Designing a minibinder against EutP

How can a small protein grip a surface where prolines and other nonpolar side chains lie close to charged ones? It must cover the greasy parts without leaving a buried charge unpartnered. That is the problem at this site on EutP, an ethanolamine utilization protein from Bacillota. Every structure and every verdict on binding here comes from calculation, with nothing measured.

The target sequence: MHDSKILLIGGVGTGKTTLKQALSDLPLIYQKTQALNFSEVFIDCPGEYLEIPRYYHVIIDLSHQVSEIWALQDATKTYLTYPPKFVRVFRKPVIGVITKIDLPQANLEAARSFLNNAGIAQPFYEISALHKKNIQILRTRIECLTK

The starting binder, 94 residues long: MMDYDEFARKLREELGLKDISEEKVVGLYFIYLKEPEVVEELFKLLLIAYDKGYKEAADKIVDWLIYNYADYPPEELIERLREFAKKAIEKDSQ

The binder's second helix lies across the target's Pro53, Pro83 and Pro84. Its fourth helix meets target Ile52, Pro53 and Arg54, and its first reaches Lys85 and Arg88. Each round tests swaps in the binder against the working design, the best so far.

1. Binder Asp5 forms a salt bridge with target Arg88, and binder Ile66 rests against target Pro53 and Arg54. Is a variant with Asp5Ser and Ile66Ser worse at binding? Yes, it is predicted to be far worse, and no reliable bound arrangement emerges. Serine offers neither the charge nor the nonpolar bulk, so either loss could be responsible.

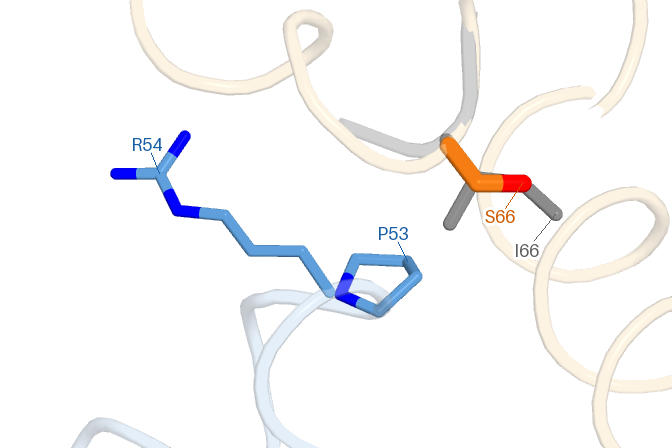
Ile66Ser beside target Pro53 and Arg54, with the old side chain gray, the new one orange and target residues blue. In every panel, a dashed line is a polar contact in that particular model; only those that persist from model to model count as bonds in the text.

2. Binder Tyr67 leans on target Arg54 and hydrogen-bonds to it through the binder's backbone. Would Tyr67Trp improve matters? Probably not; predicted binding looks unchanged, so tyrosine stays. Tryptophan keeps both interactions, which suggests that either ring can lie against the arginine.

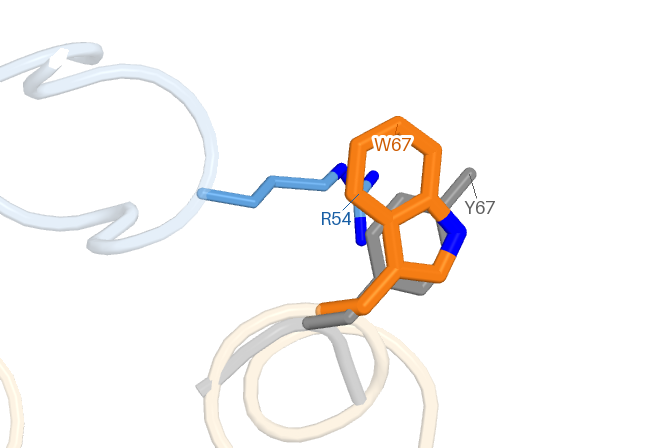
Tyr67Trp beside target Arg54.

3. Binder Tyr4 touches target Lys85 and Arg88, while binder Phe30 covers target Glu51, Pro53 and Pro83. How do Tyr4Leu and Phe30Met together change binding? They erode it severely in the prediction. Leucine keeps only Lys85, methionine keeps only Pro83, and binder Val26 loses target Phe86. Removing two broad rings probably thins the interface, though we cannot divide the blame.

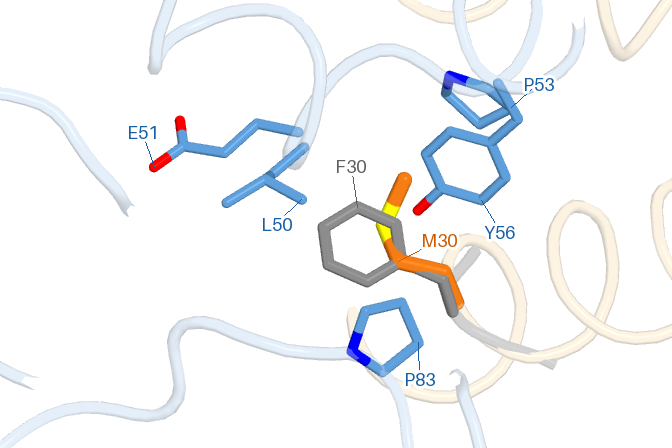
Phe30Met with target Glu51, Pro53 and Pro83.

4. Binder Tyr69 sits against target Pro53. Is the Tyr69Trp variant a worse binder? No, it is predicted to be better, and it becomes the working design. The partner is still Pro53. Proline rings stack well on aromatic faces, and the wider indole may cover this one more fully.

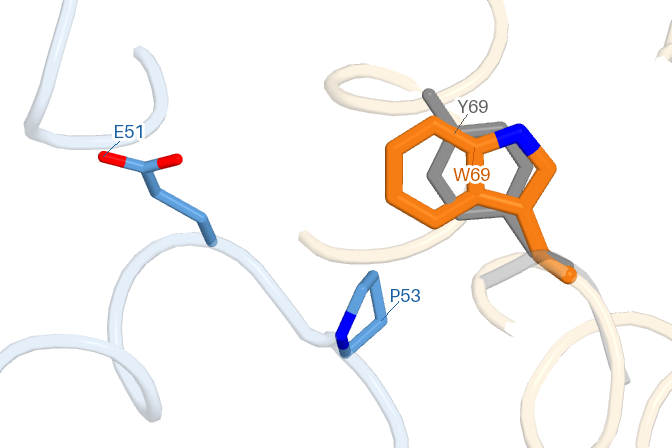
Tyr69Trp with target Glu51 and Pro53.

5. Binder Gly27 only grazes target Pro53 and Tyr56, and Phe30 still covers target Glu51, Pro53 and Pro83. Would Gly27Ala with Phe30Met help? Probably not; modelled binding looks far worse. Methionine keeps all three partners this time, and alanine meets Tyr56, but binder Glu23 loses Tyr56 and binder Ile66 loses target Arg54. The added methyl may wedge the surfaces apart, although the missing ring could also matter.

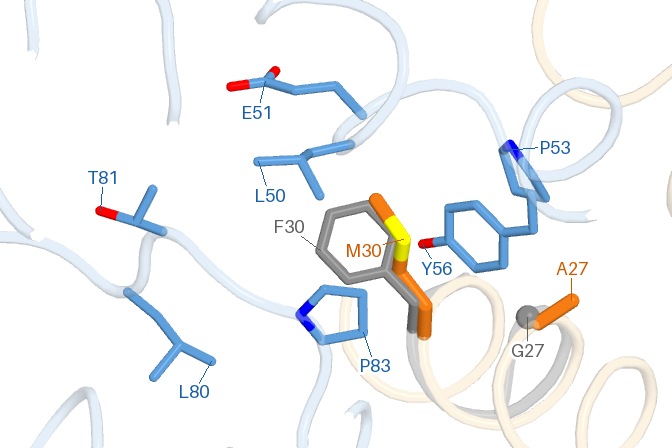
Gly27Ala and Phe30Met with target Glu51, Pro53, Tyr56 and Pro83.

6. Binder Glu23 lies along target Tyr56, His57 and Ile60, hydrogen-bonding to the His57 backbone. What happens if Glu23Phe is paired with Phe30Asp, at the position over target Glu51, Pro53 and Pro83? Predicted binding falls sharply, and the binder cannot be placed with confidence. Phenylalanine's side chain cannot make that hydrogen bond, and aspartate would bring negative charge near Glu51. Either could explain it.

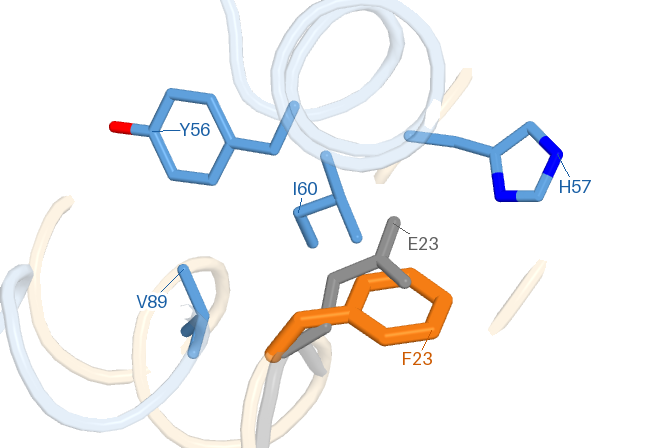
Glu23Phe laid onto the earlier design's pose, with target Tyr56, His57, Ile60 and Val89.

7. Binder Tyr29 contacts target Pro84, and binder Tyr67 contacts target Arg54. Is the variant with Tyr29Ile and Tyr67Leu worse? Yes, far worse by prediction, with no dependable model of the complex. Branched side chains may be poor substitutes for flat rings against proline and arginine, but neither swap is tested alone.

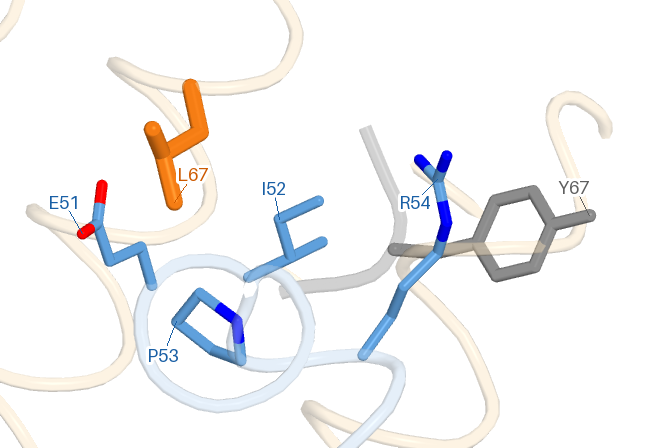
Tyr67Leu laid onto the earlier design's pose, with target Ile52, Pro53 and Arg54.

8. Return to binder Ile66, against target Pro53 and Arg54. Would Ile66Thr make a better binder? Probably not; predicted binding is worse. Threonine holds Pro53 but loses Arg54, and a new salt bridge from binder Glu22 to target Arg88 does not make up the difference. This position seems to need a longer nonpolar side chain, consistent with the earlier serine result.

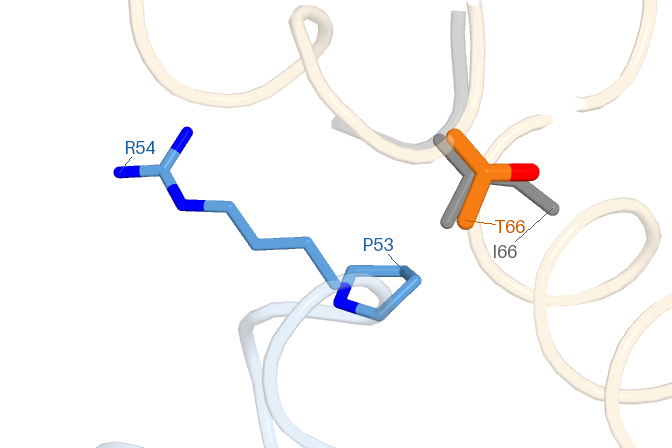
Ile66Thr with target Pro53 and Arg54.

9. Binder Ile31 also presses on target Pro53. How does Ile31Leu affect binding? The prediction shows a steep loss and no trustworthy placement. The two residues are isomers, so the likely issue is shape: moving the branch may disturb the fit at Pro53 or within the binder.

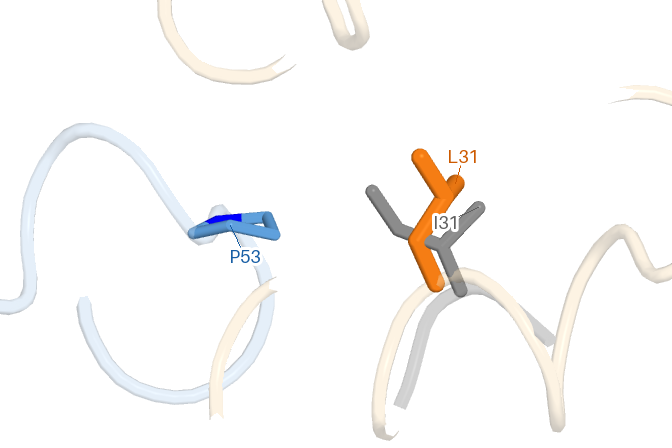
Ile31Leu beside target Pro53.

10. Binder Asn68 just brushes target Arg54. Is Asn68Met worse? No, it is predicted to be about equivalent, and asparagine stays. Methionine makes equally little contact, so this position probably contributes little to the interface.

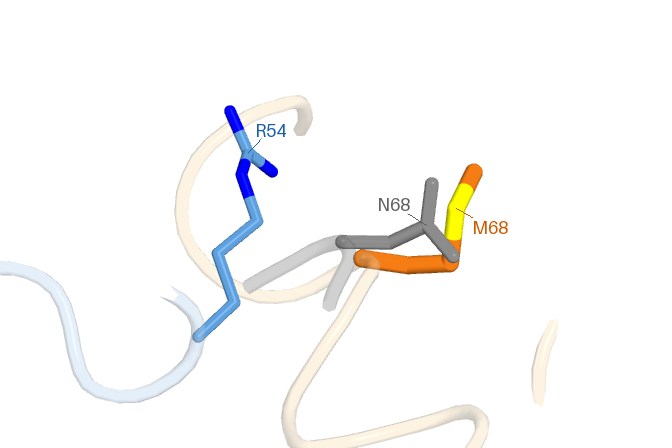
Asn68Met near target Arg54.

11. Binder Gly27 skims target Pro53 and Tyr56, and binder Trp69 lies on Pro53. Would Gly27Ser with Trp69His be an improvement? Probably not; computed binding is far worse. Serine presses on both target residues, while histidine hardly reaches Pro53. As in round 5, binder Glu23 loses target Tyr56 and binder Ile66 loses target Arg54. That repetition suggests crowding at position 27, though the smaller ring at 69 may contribute.

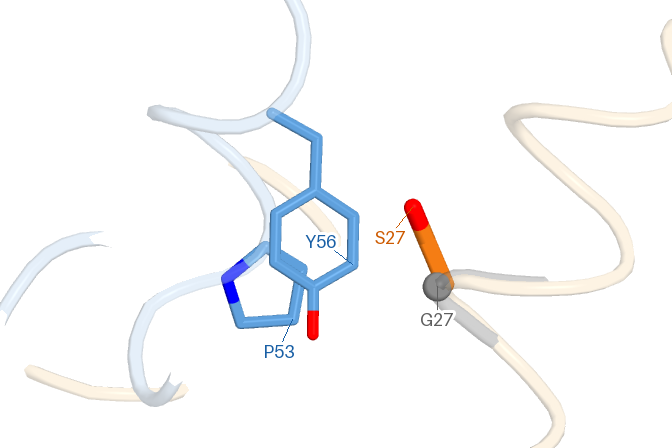
Gly27Ser with target Pro53 and Tyr56.

12. Consider binder Phe30 alone, over target Glu51, Pro53 and Pro83. What does Phe30Arg do? It erodes predicted binding. Arginine gains a salt bridge with Glu51 and a hydrogen bond to the backbone of target Thr81, and still touches Glu51 and Pro83, but it loses Pro53. The polar gains apparently do not repay the loss of an aromatic face.

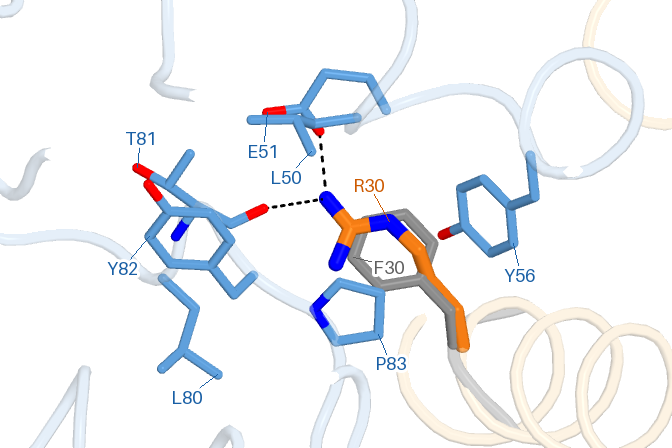
Phe30Arg with target Glu51, Thr81 and Pro83.

13. Binder Glu35 and Tyr72 sit in loops and make no lasting contact with the target. Is a variant with Glu35Asn and Tyr72Leu worse? No, it is predicted to bind better, and both swaps enter the working design. Neither new residue makes steady contact either, so the contacts do not explain the gain, and we cannot credit one swap over the other.

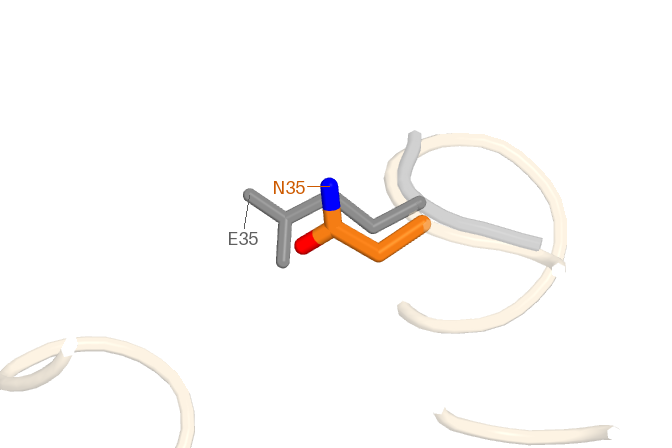
Glu35Asn, with no target residue close enough to be drawn.

14. Binder Val26 nestles among target Pro83, Phe86 and Val89, and binder Leu33 touches target Pro84. Would Val26Trp with Leu33Tyr strengthen binding? Probably not; the prediction is far worse. Tryptophan adds target Tyr56 to valine's partners, and tyrosine trades Pro84 for target Leu80. Binder Asp5 gains a salt bridge with target Lys85, and binder Glu22 reaches Val89. However, binder Tyr4 loses target Arg88, and binder Glu23 loses both Tyr56 and its hydrogen bond to target His57. The combined bulk seems to shift the binder out of position.

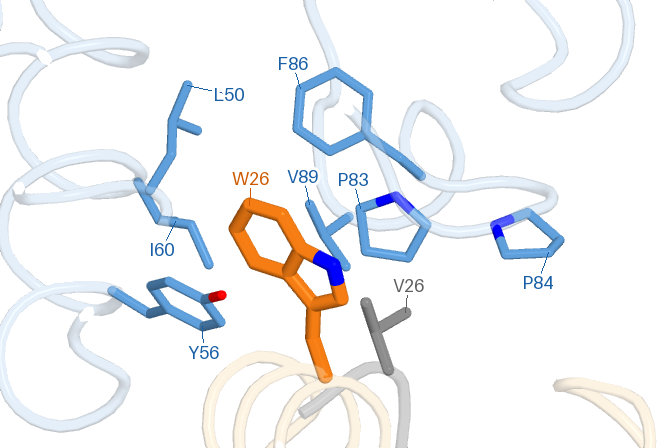
Val26Trp with target Tyr56, Pro83, Phe86 and Val89.

15. Binder Phe30 still spans target Glu51, Pro53 and Pro83. How does Phe30Trp change binding? It boosts predicted binding and joins the working design. Tryptophan keeps those partners, adds target Leu80, Thr81, Tyr82 and Pro84, and hydrogen-bonds to the Glu51 backbone. Indole probably suits this spot because it combines a broad face with an NH donor, which methionine, aspartate and arginine cannot match.

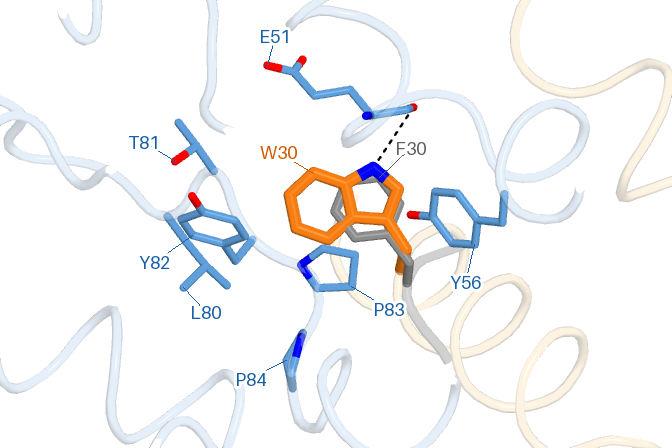
Phe30Trp with target Glu51 and the stretch from Leu80 to Pro84.

16. Binder Gly27 makes only glancing contact with target Pro53 and Tyr56. Is Gly27Phe worse? Yes, predicted binding is far worse, and no convincing complex is found. There is probably no room for a ring here, which agrees with the signs of crowding from alanine and serine.

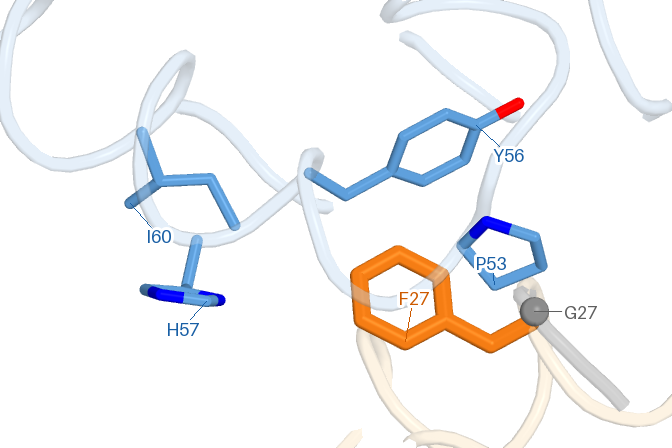
Gly27Phe with target Pro53, Tyr56, His57 and Ile60.

The best design overall carries Phe30Trp, Glu35Asn, Tyr69Trp and Tyr72Leu. Its modelled interface is confident, and it is predicted to bind far better than the starting binder.

The final sequence: MMDYDEFARKLREELGLKDISEEKVVGLYWIYLKNPEVVEELFKLLLIAYDKGYKEAADKIVDWLIYNWADLPPEELIERLREFAKKAIEKDSQ

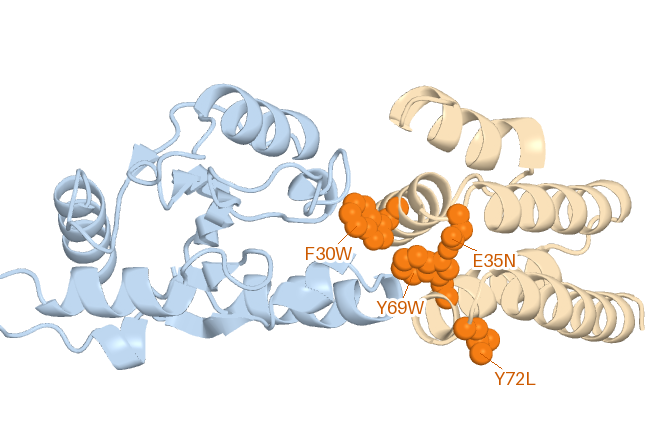
The whole final complex, with the target pale blue, the binder pale orange and the side chains that differ from the start as orange spheres.

So what does this target want from a binder? The predictions favor close nonpolar cover around its Pro53: tryptophan at binder positions 30 and 69, isoleucine at 31 and 66, and glycine at 27 to let the helix approach. Binder Trp30 also links that region to the target's loop from Leu80 to Pro84. Against target Arg54, tyrosine and tryptophan serve about equally at binder position 67.

The favored design also keeps binder Val26 by target Pro83, Phe86 and Val89, binder Tyr29 and Leu33 on target Pro84, and binder Tyr4 by target Lys85 and Arg88. Its acids all have partners: Asp5 and Glu22 pair with target Arg88, Asp71 with target Arg54, and Glu23 with the backbone of target His57. None of these residues is tested alone, so their individual worth is less certain, as is that of the loop residues Asn35 and Leu72.

The predictions argue against adding a side chain at binder position 27, giving up the ring at 30, moving the branch at 31, making 66 smaller and polar, or enlarging 26 and 33 together. They also show that a new salt bridge need not compensate for lost packing.